Client: How does a binder grip a surface where greasy side chains lie right beside charged ones?

Consultant: It has to cover the nonpolar atoms without burying charges that lack partners. On the sulfurtransferase TusA, that means a mostly helical site mixing leucine, valine, methionine and phenylalanine with lysines and an aspartate. All structures and outcomes here come from computation, not from experiment.

Client: The target sequence is: MSVTPNQTLDARNMSCPMPVLKTKKAMKGMEIGHVLEIIATDPGSMKDMASFCRTTGQELISSEEKSDKTYRFLIKKNK

The starting nanobody, numbered sequentially along its chain, is: QVQLVESGGGLVQPGRSLRLSCAASGYDDIILLTAWYRQAPGKQRELVASIHIFYPDKYADSVKGRFTISRDNGKNTVYLQMNSLKPEDTAVYYCNVDLEGYWGQGTQVTVSS

In silico complex, binder last:
């Protein structure tokens, strides 16, 4: 099932916790119901994005490790 | 708007302790990272300690074992417990949240005989 993001954040070549900090900042400016795509390279981002969504009440639509060792997240702003 | 208020500084003798507080107000979102920095006259501001919601606390090598960062369970207040203070800890101490570009006035810590 395909979801088209409303905004994309490039967090490649950033070490944790930078991707999740930038995700928080990007989502603050987004409308409720919009979807943020995040592309990261630090594998710790998988845990960080899950924890961020759980803690803040946002919806983690997908969390995927790509074959090129990048990580792609789709997060819907619920709040 | 967002305000950071550092407090708890003072003049103390070497070997004594102080507890600094960082209160953040007007910040309407969850704080992921709070960090204490210090700046002595003529020097660059340096990281002292940080507390992150998802990661272990971090400390500068010069303060490990002497300083402890902690967070109030009610949130928005972060503490720096400074034990076994040395003259080289003398500085203005600042807190910062989520690596934002705004800073408070800081709180002066002076360790002197």
């Amino acid at each position: 099932m395909s979801v088209t993001p409303n905004q994309t954040l490039d967090a490649r070549n950033m070490s944790c916790p930078m991707p999740v900090l930038k995700t928080k900042k990007a989502m603050k400016g987004m409308e409720i119901g919009h979807v943020l795509e995040i592309i990261a390279t630090d594998p710790g981002s998988m845990k960080d994005m899950a924890s961020f969504c759980r803690t803040t009440g946002q919806e983690l639509i997908s969390s995927e490790e790509k074959s090129d060792k990048t990580y792609r997240f789709l997060i819907k702003k619920n709040k | 708007q967002v305000q950071l208020v550092e407090s708890g500084g003072g003049l103390v003798q070497p070997g004594r302790s102080l507890r600094l507080s960082c209160a953040a107000s007007g910040y309407d979102d969850i704080i992921l990272l709070t960090a204490w920095y210090r700046q002595a006259p003529g020097k660059q501001r340096e990281l002292v300690a940080s507390i992150h919601i998802f990661y272990p606390d971090k400390y500068a090598d010069s303060v490990k074992g002497r300083f402890t960062i902690s967070r109030d369970n009610g949130k928005n207040t972060v503490y720096l417990q400074m034990n076994s203070l040395k003259p080289e800890d003398t500085a203005v101490y600042y807190c910062n949240v989520d690596l934002e570009g705004y800073w408070g006035q800081g709180t002066q810590v002076t360790v002197s005989s």

The first mutant is L32Q+E100D. In CDR1, L32 rests against the target's V20, L21 and K24, while E100 in CDR3 forms a salt bridge with its K25. What happens?

Consultant: The modelled interface deteriorates, and no reliable binding mode emerges. Glutamine puts a polar group on a greasy patch, and the shorter aspartate may not reach the lysine. Either could be responsible.

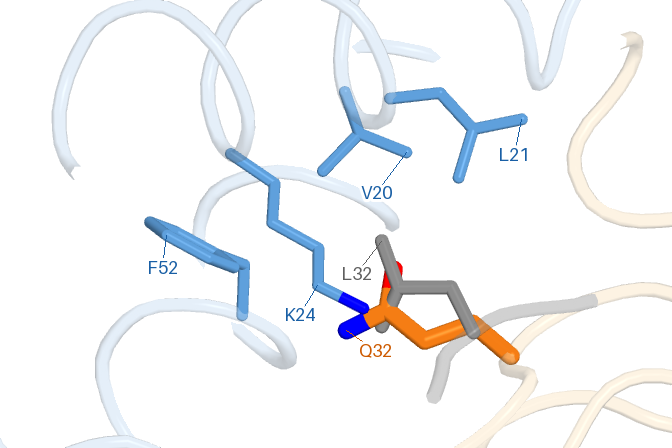
L32Q is shown near target V20, L21, K24 and F52, with the old side chain gray, the new one orange and target residues blue. Here and below, any dashes link polar atoms that lie close in one sampled model; the discussion ignores those that don't recur across predictions.

Client: What about D29V+F54K? D29 in CDR1 leans on target K24, and F54 in CDR2 lies against target S51 and F52.

Consultant: It underperforms the start in silico, and its placement is uncertain. Plausibly lysine is a poor substitute for a ring beside an aromatic neighbor, but the mutant also loses a negative charge near K24.

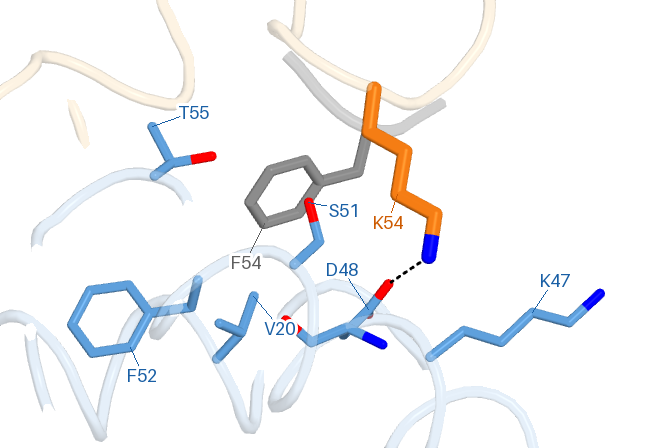
F54K is shown with target D48, S51, F52 and T55.

Client: And D98Q alone? That CDR3 aspartate touches target L21 and makes a salt bridge with K24.

Consultant: Predicted affinity decreases, with no trustworthy pose to inspect. Glutamine can hydrogen bond but is neutral and longer, which suggests that a short, charged partner suits K24.

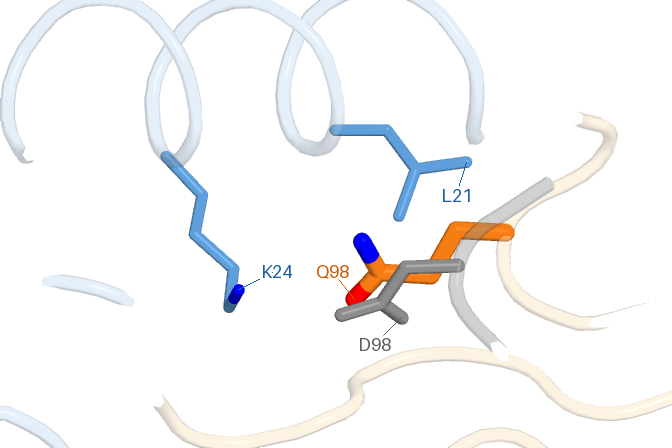
D98Q is shown with target L21 and K24.

Client: Take D28L+L32V. D28 in CDR1 pairs with target K28, and L32 covers V20, L21 and K24.

Consultant: The pair is predicted to destabilize the complex, leaving the docking unresolved. Valine stays nonpolar but may be too short to fill leucine's space. The charge removed at 28 prevents a firm attribution.

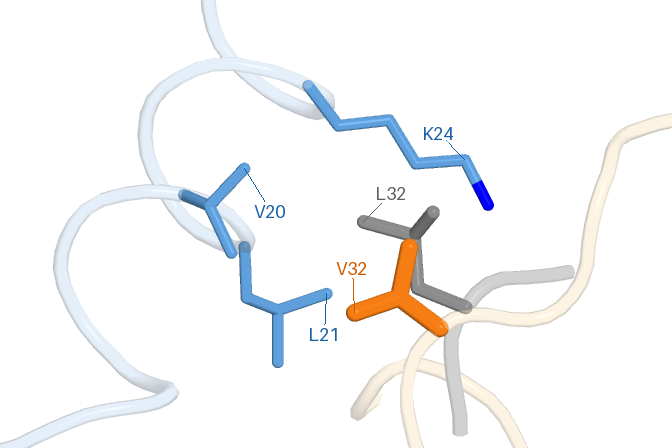
L32V is shown with target V20, L21 and K24.

Client: How about Y55R+D98W? Y55 in CDR2 contacts target C16, P17 and D48, hydrogen bonding to that aspartate, and D98 is the partner of K24.

Consultant: This is predicted to be damaging, and the binder finds no convincing position. Tryptophan removes the charge at 98 and adds considerable bulk. Since D98Q also fared poorly, I suspect that position, though this mutant cannot separate the two mutations.

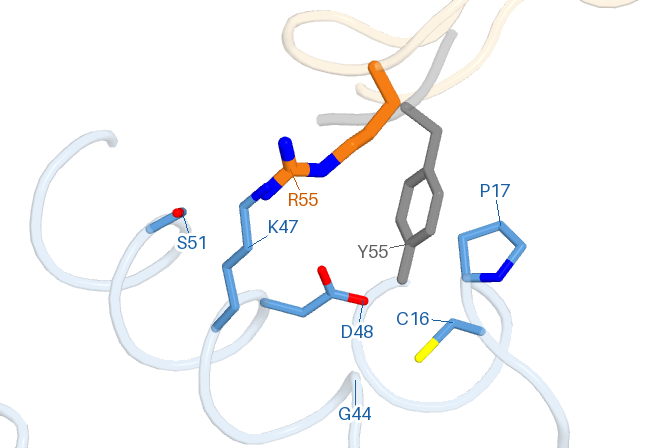
Y55R, laid onto the earlier design's pose, is shown with target C16, P17 and D48.

Client: What does F54L do, replacing the ring that sits on target S51 and F52?

Consultant: The modelled interface deteriorates, and the new contacts cannot be read with confidence. Leucine is still hydrophobic, so greasiness alone seems insufficient. The broad, flat face of phenylalanine probably matters.

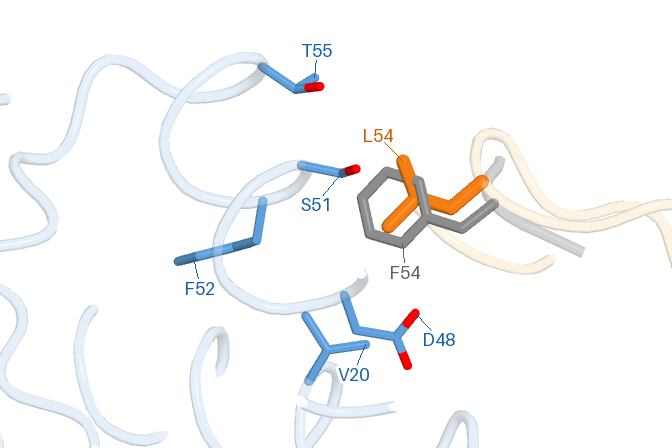
F54L is shown with target S51, F52 and T55.

Client: And Y55R by itself, giving up tyrosine's contacts with target C16, P17 and D48?

Consultant: Predicted affinity increases, making this the best design so far. Arginine keeps the C16 contact, loses P17 and forms a salt bridge with D48. A charged partner probably suits that carboxylate better than a hydroxyl does. This also points to D98W as the liability in the earlier pair.

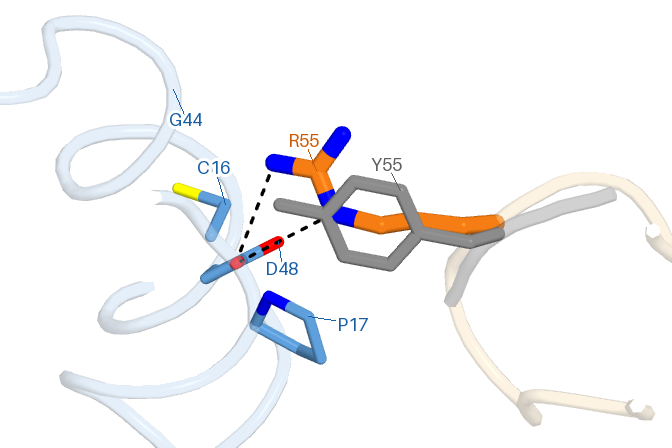
Y55R is shown with target C16, P17, G44 and D48.

Client: With R55 carried forward, what about I30W? I30 in CDR1 hydrogen bonds to target K24 through its backbone.

Consultant: It underperforms in silico and yields no dependable pose. Tryptophan has the same backbone atoms, so I infer that its large ring crowds the site or shifts the loop that presents them.

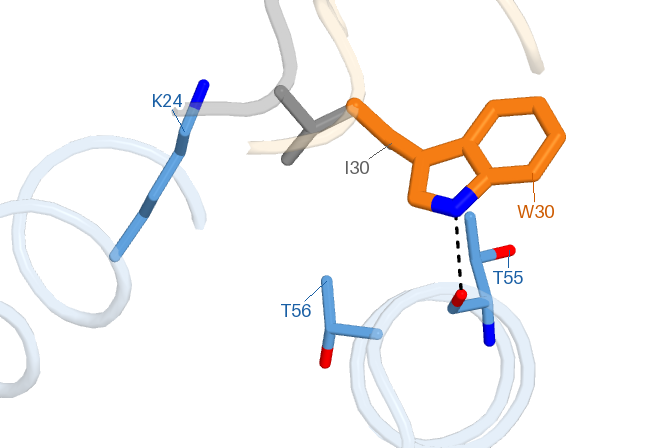
I30W is shown with target K24, T55 and T56.

Client: Consider Y27L+R55P. Y27 in CDR1 hydrogen bonds to target K24, and R55 touches C16 and pairs with D48.

Consultant: Together they are predicted to destabilize the complex, whose arrangement becomes unclear. Neither new side chain can hydrogen bond, and proline may also distort CDR2. Their shares of the loss are unknown.

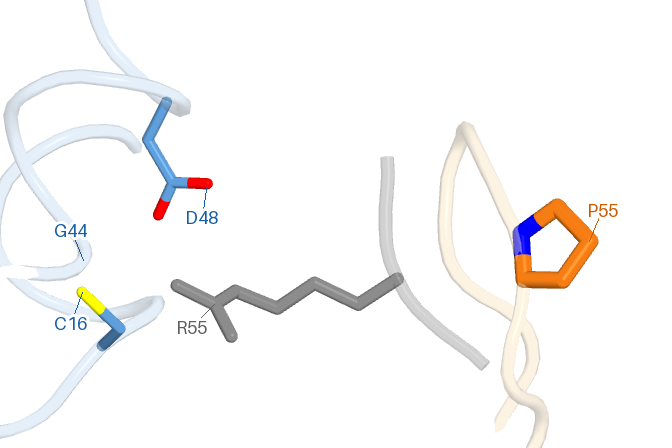
R55P, laid onto the earlier design's pose, is shown with target C16, G44 and D48.

Client: What if R55V alone replaces the arginine that meets target C16 and D48?

Consultant: Predicted affinity decreases, and there is no credible docked structure. Valine cannot pair with D48, which may matter in this version of the binder. Its branching near the backbone could also sit badly in the loop.

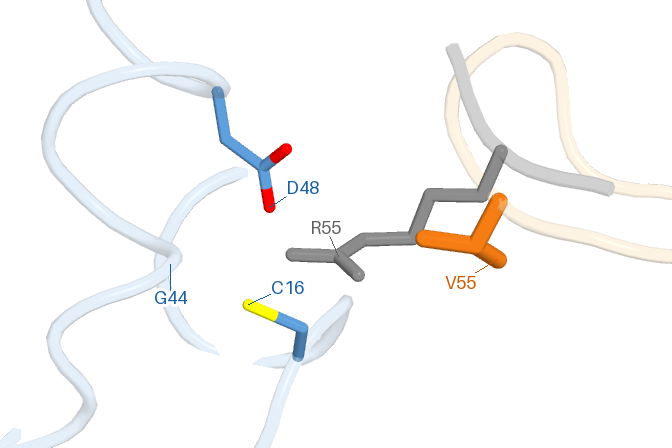
R55V is shown with target C16, G44 and D48.

Client: How does L33F+H52F fare? L33 in CDR1 only grazes target L21 in the best design so far, and H52 in CDR2 rests on P17.

Consultant: The modelled interface improves greatly, and this becomes the best design so far. F33 lies against P17 and L21, while the binder's F52 spreads across C16, P17, V20 and D48. L32 also trades target V20 for target F52. The likely gain is fuller burial of the nonpolar patch around P17, though both rings arrive together.

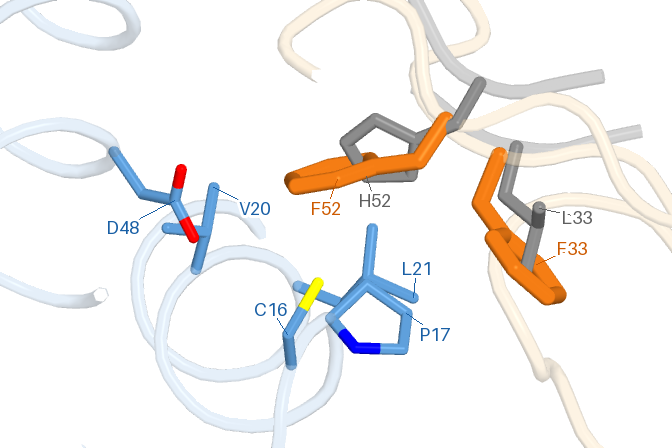
H52F and L33F are shown with target C16, P17, V20, L21 and D48.

Client: Suppose F33L reverses one of those, removing the ring from target P17 and L21.

Consultant: It is predicted to be tolerated, with essentially no change, so the best design so far keeps F33. Leucine now reaches both of the same residues. That identifies H52F as the main source of the gain, probably because phenylalanine fits the patch better than the more polar histidine.

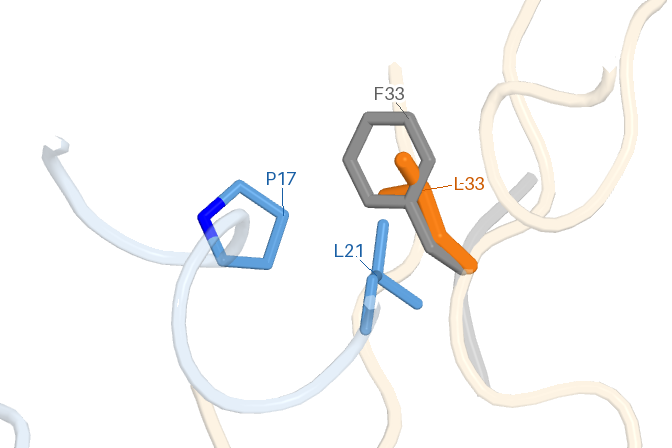
F33L is shown with target P17 and L21.

Client: And I30L, at the residue whose backbone bonds to target K24?

Consultant: The modelled interface holds steady, and I30 stays. Leucine preserves the backbone hydrogen bond. Set beside the tryptophan result, this suggests that a medium aliphatic side chain leaves the loop properly placed.

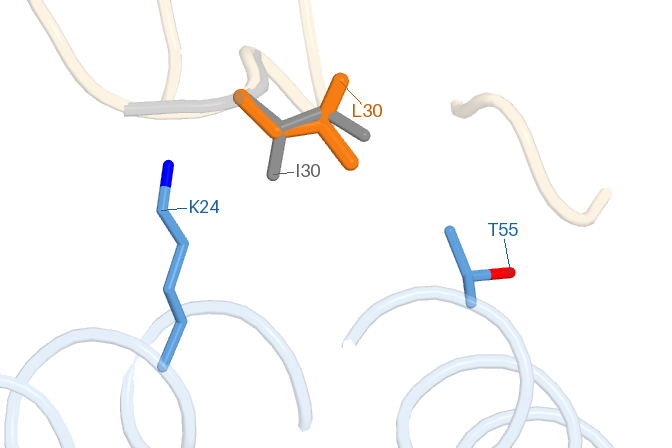
I30L is shown with target K24 and T55.

Client: What about L99A+G101D in CDR3? L99 currently contacts target L21, and G101 has no lasting contact with the target.

Consultant: The combination is predicted to be advantageous, and both mutations enter the best design so far. A99 sits against M18, while D101 makes no persistent contact. Those contacts do not explain the gain. Alanine might ease crowding, or aspartate might stiffen the loop or complement the nearby lysines, but neither is tested alone.

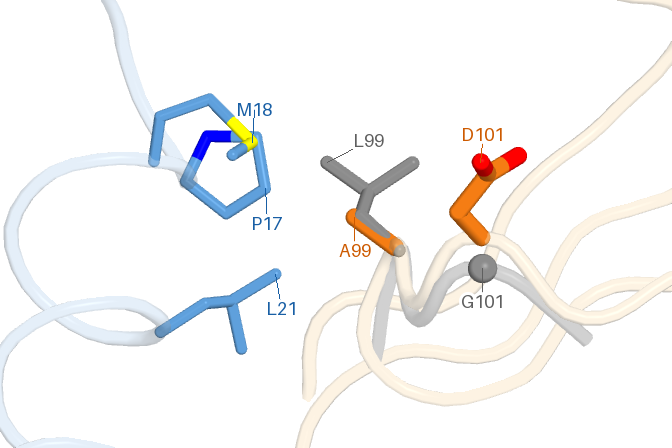
L99A and G101D are shown with target P17, M18 and L21.

Client: What does D28N do? By now D28 only brushes target K28.

Consultant: Predicted affinity is about the same, so D28 remains. Asparagine has no stable contact with the target. The starting salt bridge has already faded, so there is presumably little to lose by removing the charge.

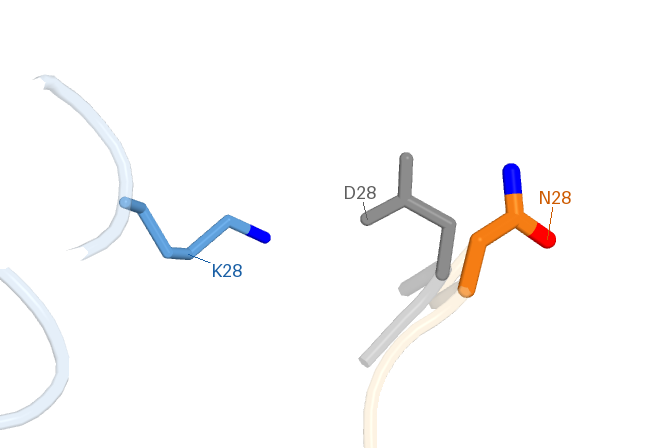
D28N is shown with target K28.

Client: Take F33L+R55G. F33 covers target P17 and L21. R55 touches C16, pairs with D48 and now also hydrogen bonds to the backbone of G44.

Consultant: It performs on a par in silico, and the best design so far is unchanged. L33 keeps both contacts, G55 has no steady ones, and L32 regains V20. Arginine thus looks dispensable here, despite its earlier benefit. Perhaps the binder's F52 now holds this end of the site, or glycine suits the loop better than valine does. The backgrounds differ, so that remains open.

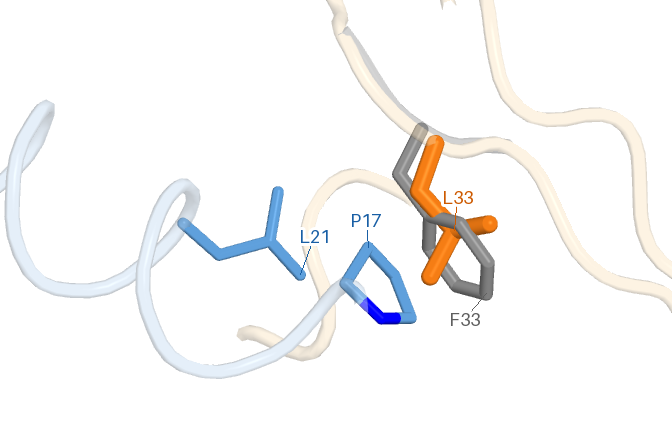
F33L is shown with target P17 and L21.

Client: And D29H+D98N? D29 lies against target K24, and D98 forms the salt bridge to it.

Consultant: The modelled interface deteriorates. H29 hydrogen bonds to K24 and contacts both K24 and K28, but N98 scarcely reaches L21 or K24. The hydrogen bonds from Y27 and the I30 backbone to K24 disappear, as does the E100 salt bridge with K25. Losing the charge at 98 probably loosens this network, consistent with D98Q, although histidine may contribute.

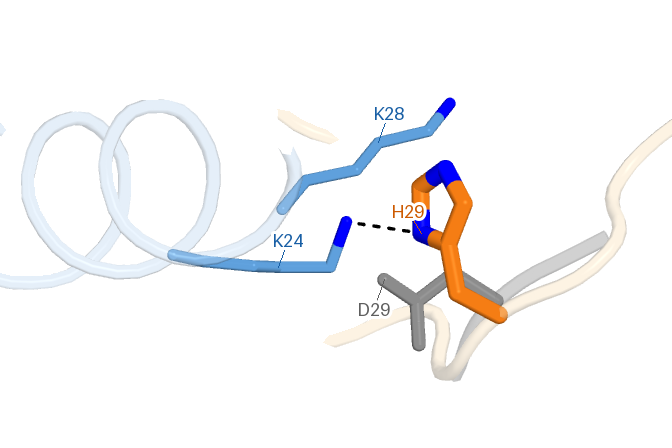
D29H is shown with target K24 and K28.

Client: Which design comes out best overall?

Consultant: The one carrying L33F+H52F+Y55R+L99A+G101D. It far outperforms the start in silico, and its interface is predicted with confidence.

Its sequence is: QVQLVESGGGLVQPGRSLRLSCAASGYDDIILFTAWYRQAPGKQRELVASIFIFRPDKYADSVKGRFTISRDNGKNTVYLQMNSLKPEDTAVYYCNVDAEDYWGQGTQVTVSS

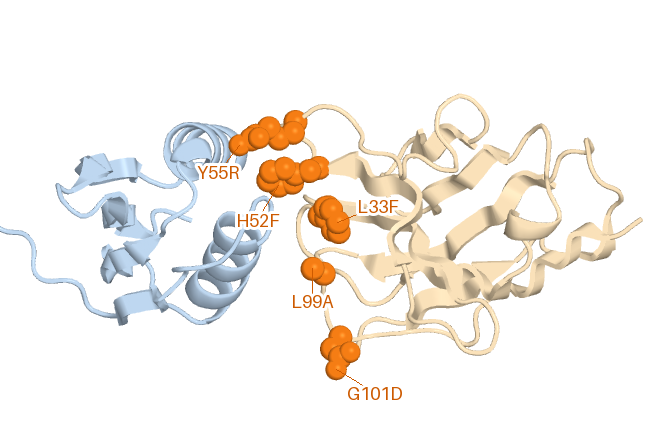
The final complex is shown with the target pale blue, the binder pale orange and the side chains that differ from the start as orange spheres.

Client: So what does this target want from a binder?

Consultant: The predictions favor a hydrophobic center with matched charges around it. Phenylalanine at binder position 52, covering target C16, P17 and V20, accounts for most of the largest gain. Position 54 favors a ring against target S51, F52 and T55. Position 33 accepts leucine or phenylalanine over P17 and L21, and leucine looks worth keeping at 32, although its replacements appear only in pairs.

Among the polar contacts, target K24 is the hub, served by D98, Y27 and the backbone of residue 30, with D29 alongside. E100 pairs with neighboring K25. Arginine at 55 complements target D48, but seems optional once the center is well packed. A99 with D101 is favored as a pair, while the charge at 28 matters little in the improved design.

The predictions argue against neutralizing D98, replacing the ring at 54 with leucine, putting tryptophan at 30, or using valine at 55, at least before the center is filled.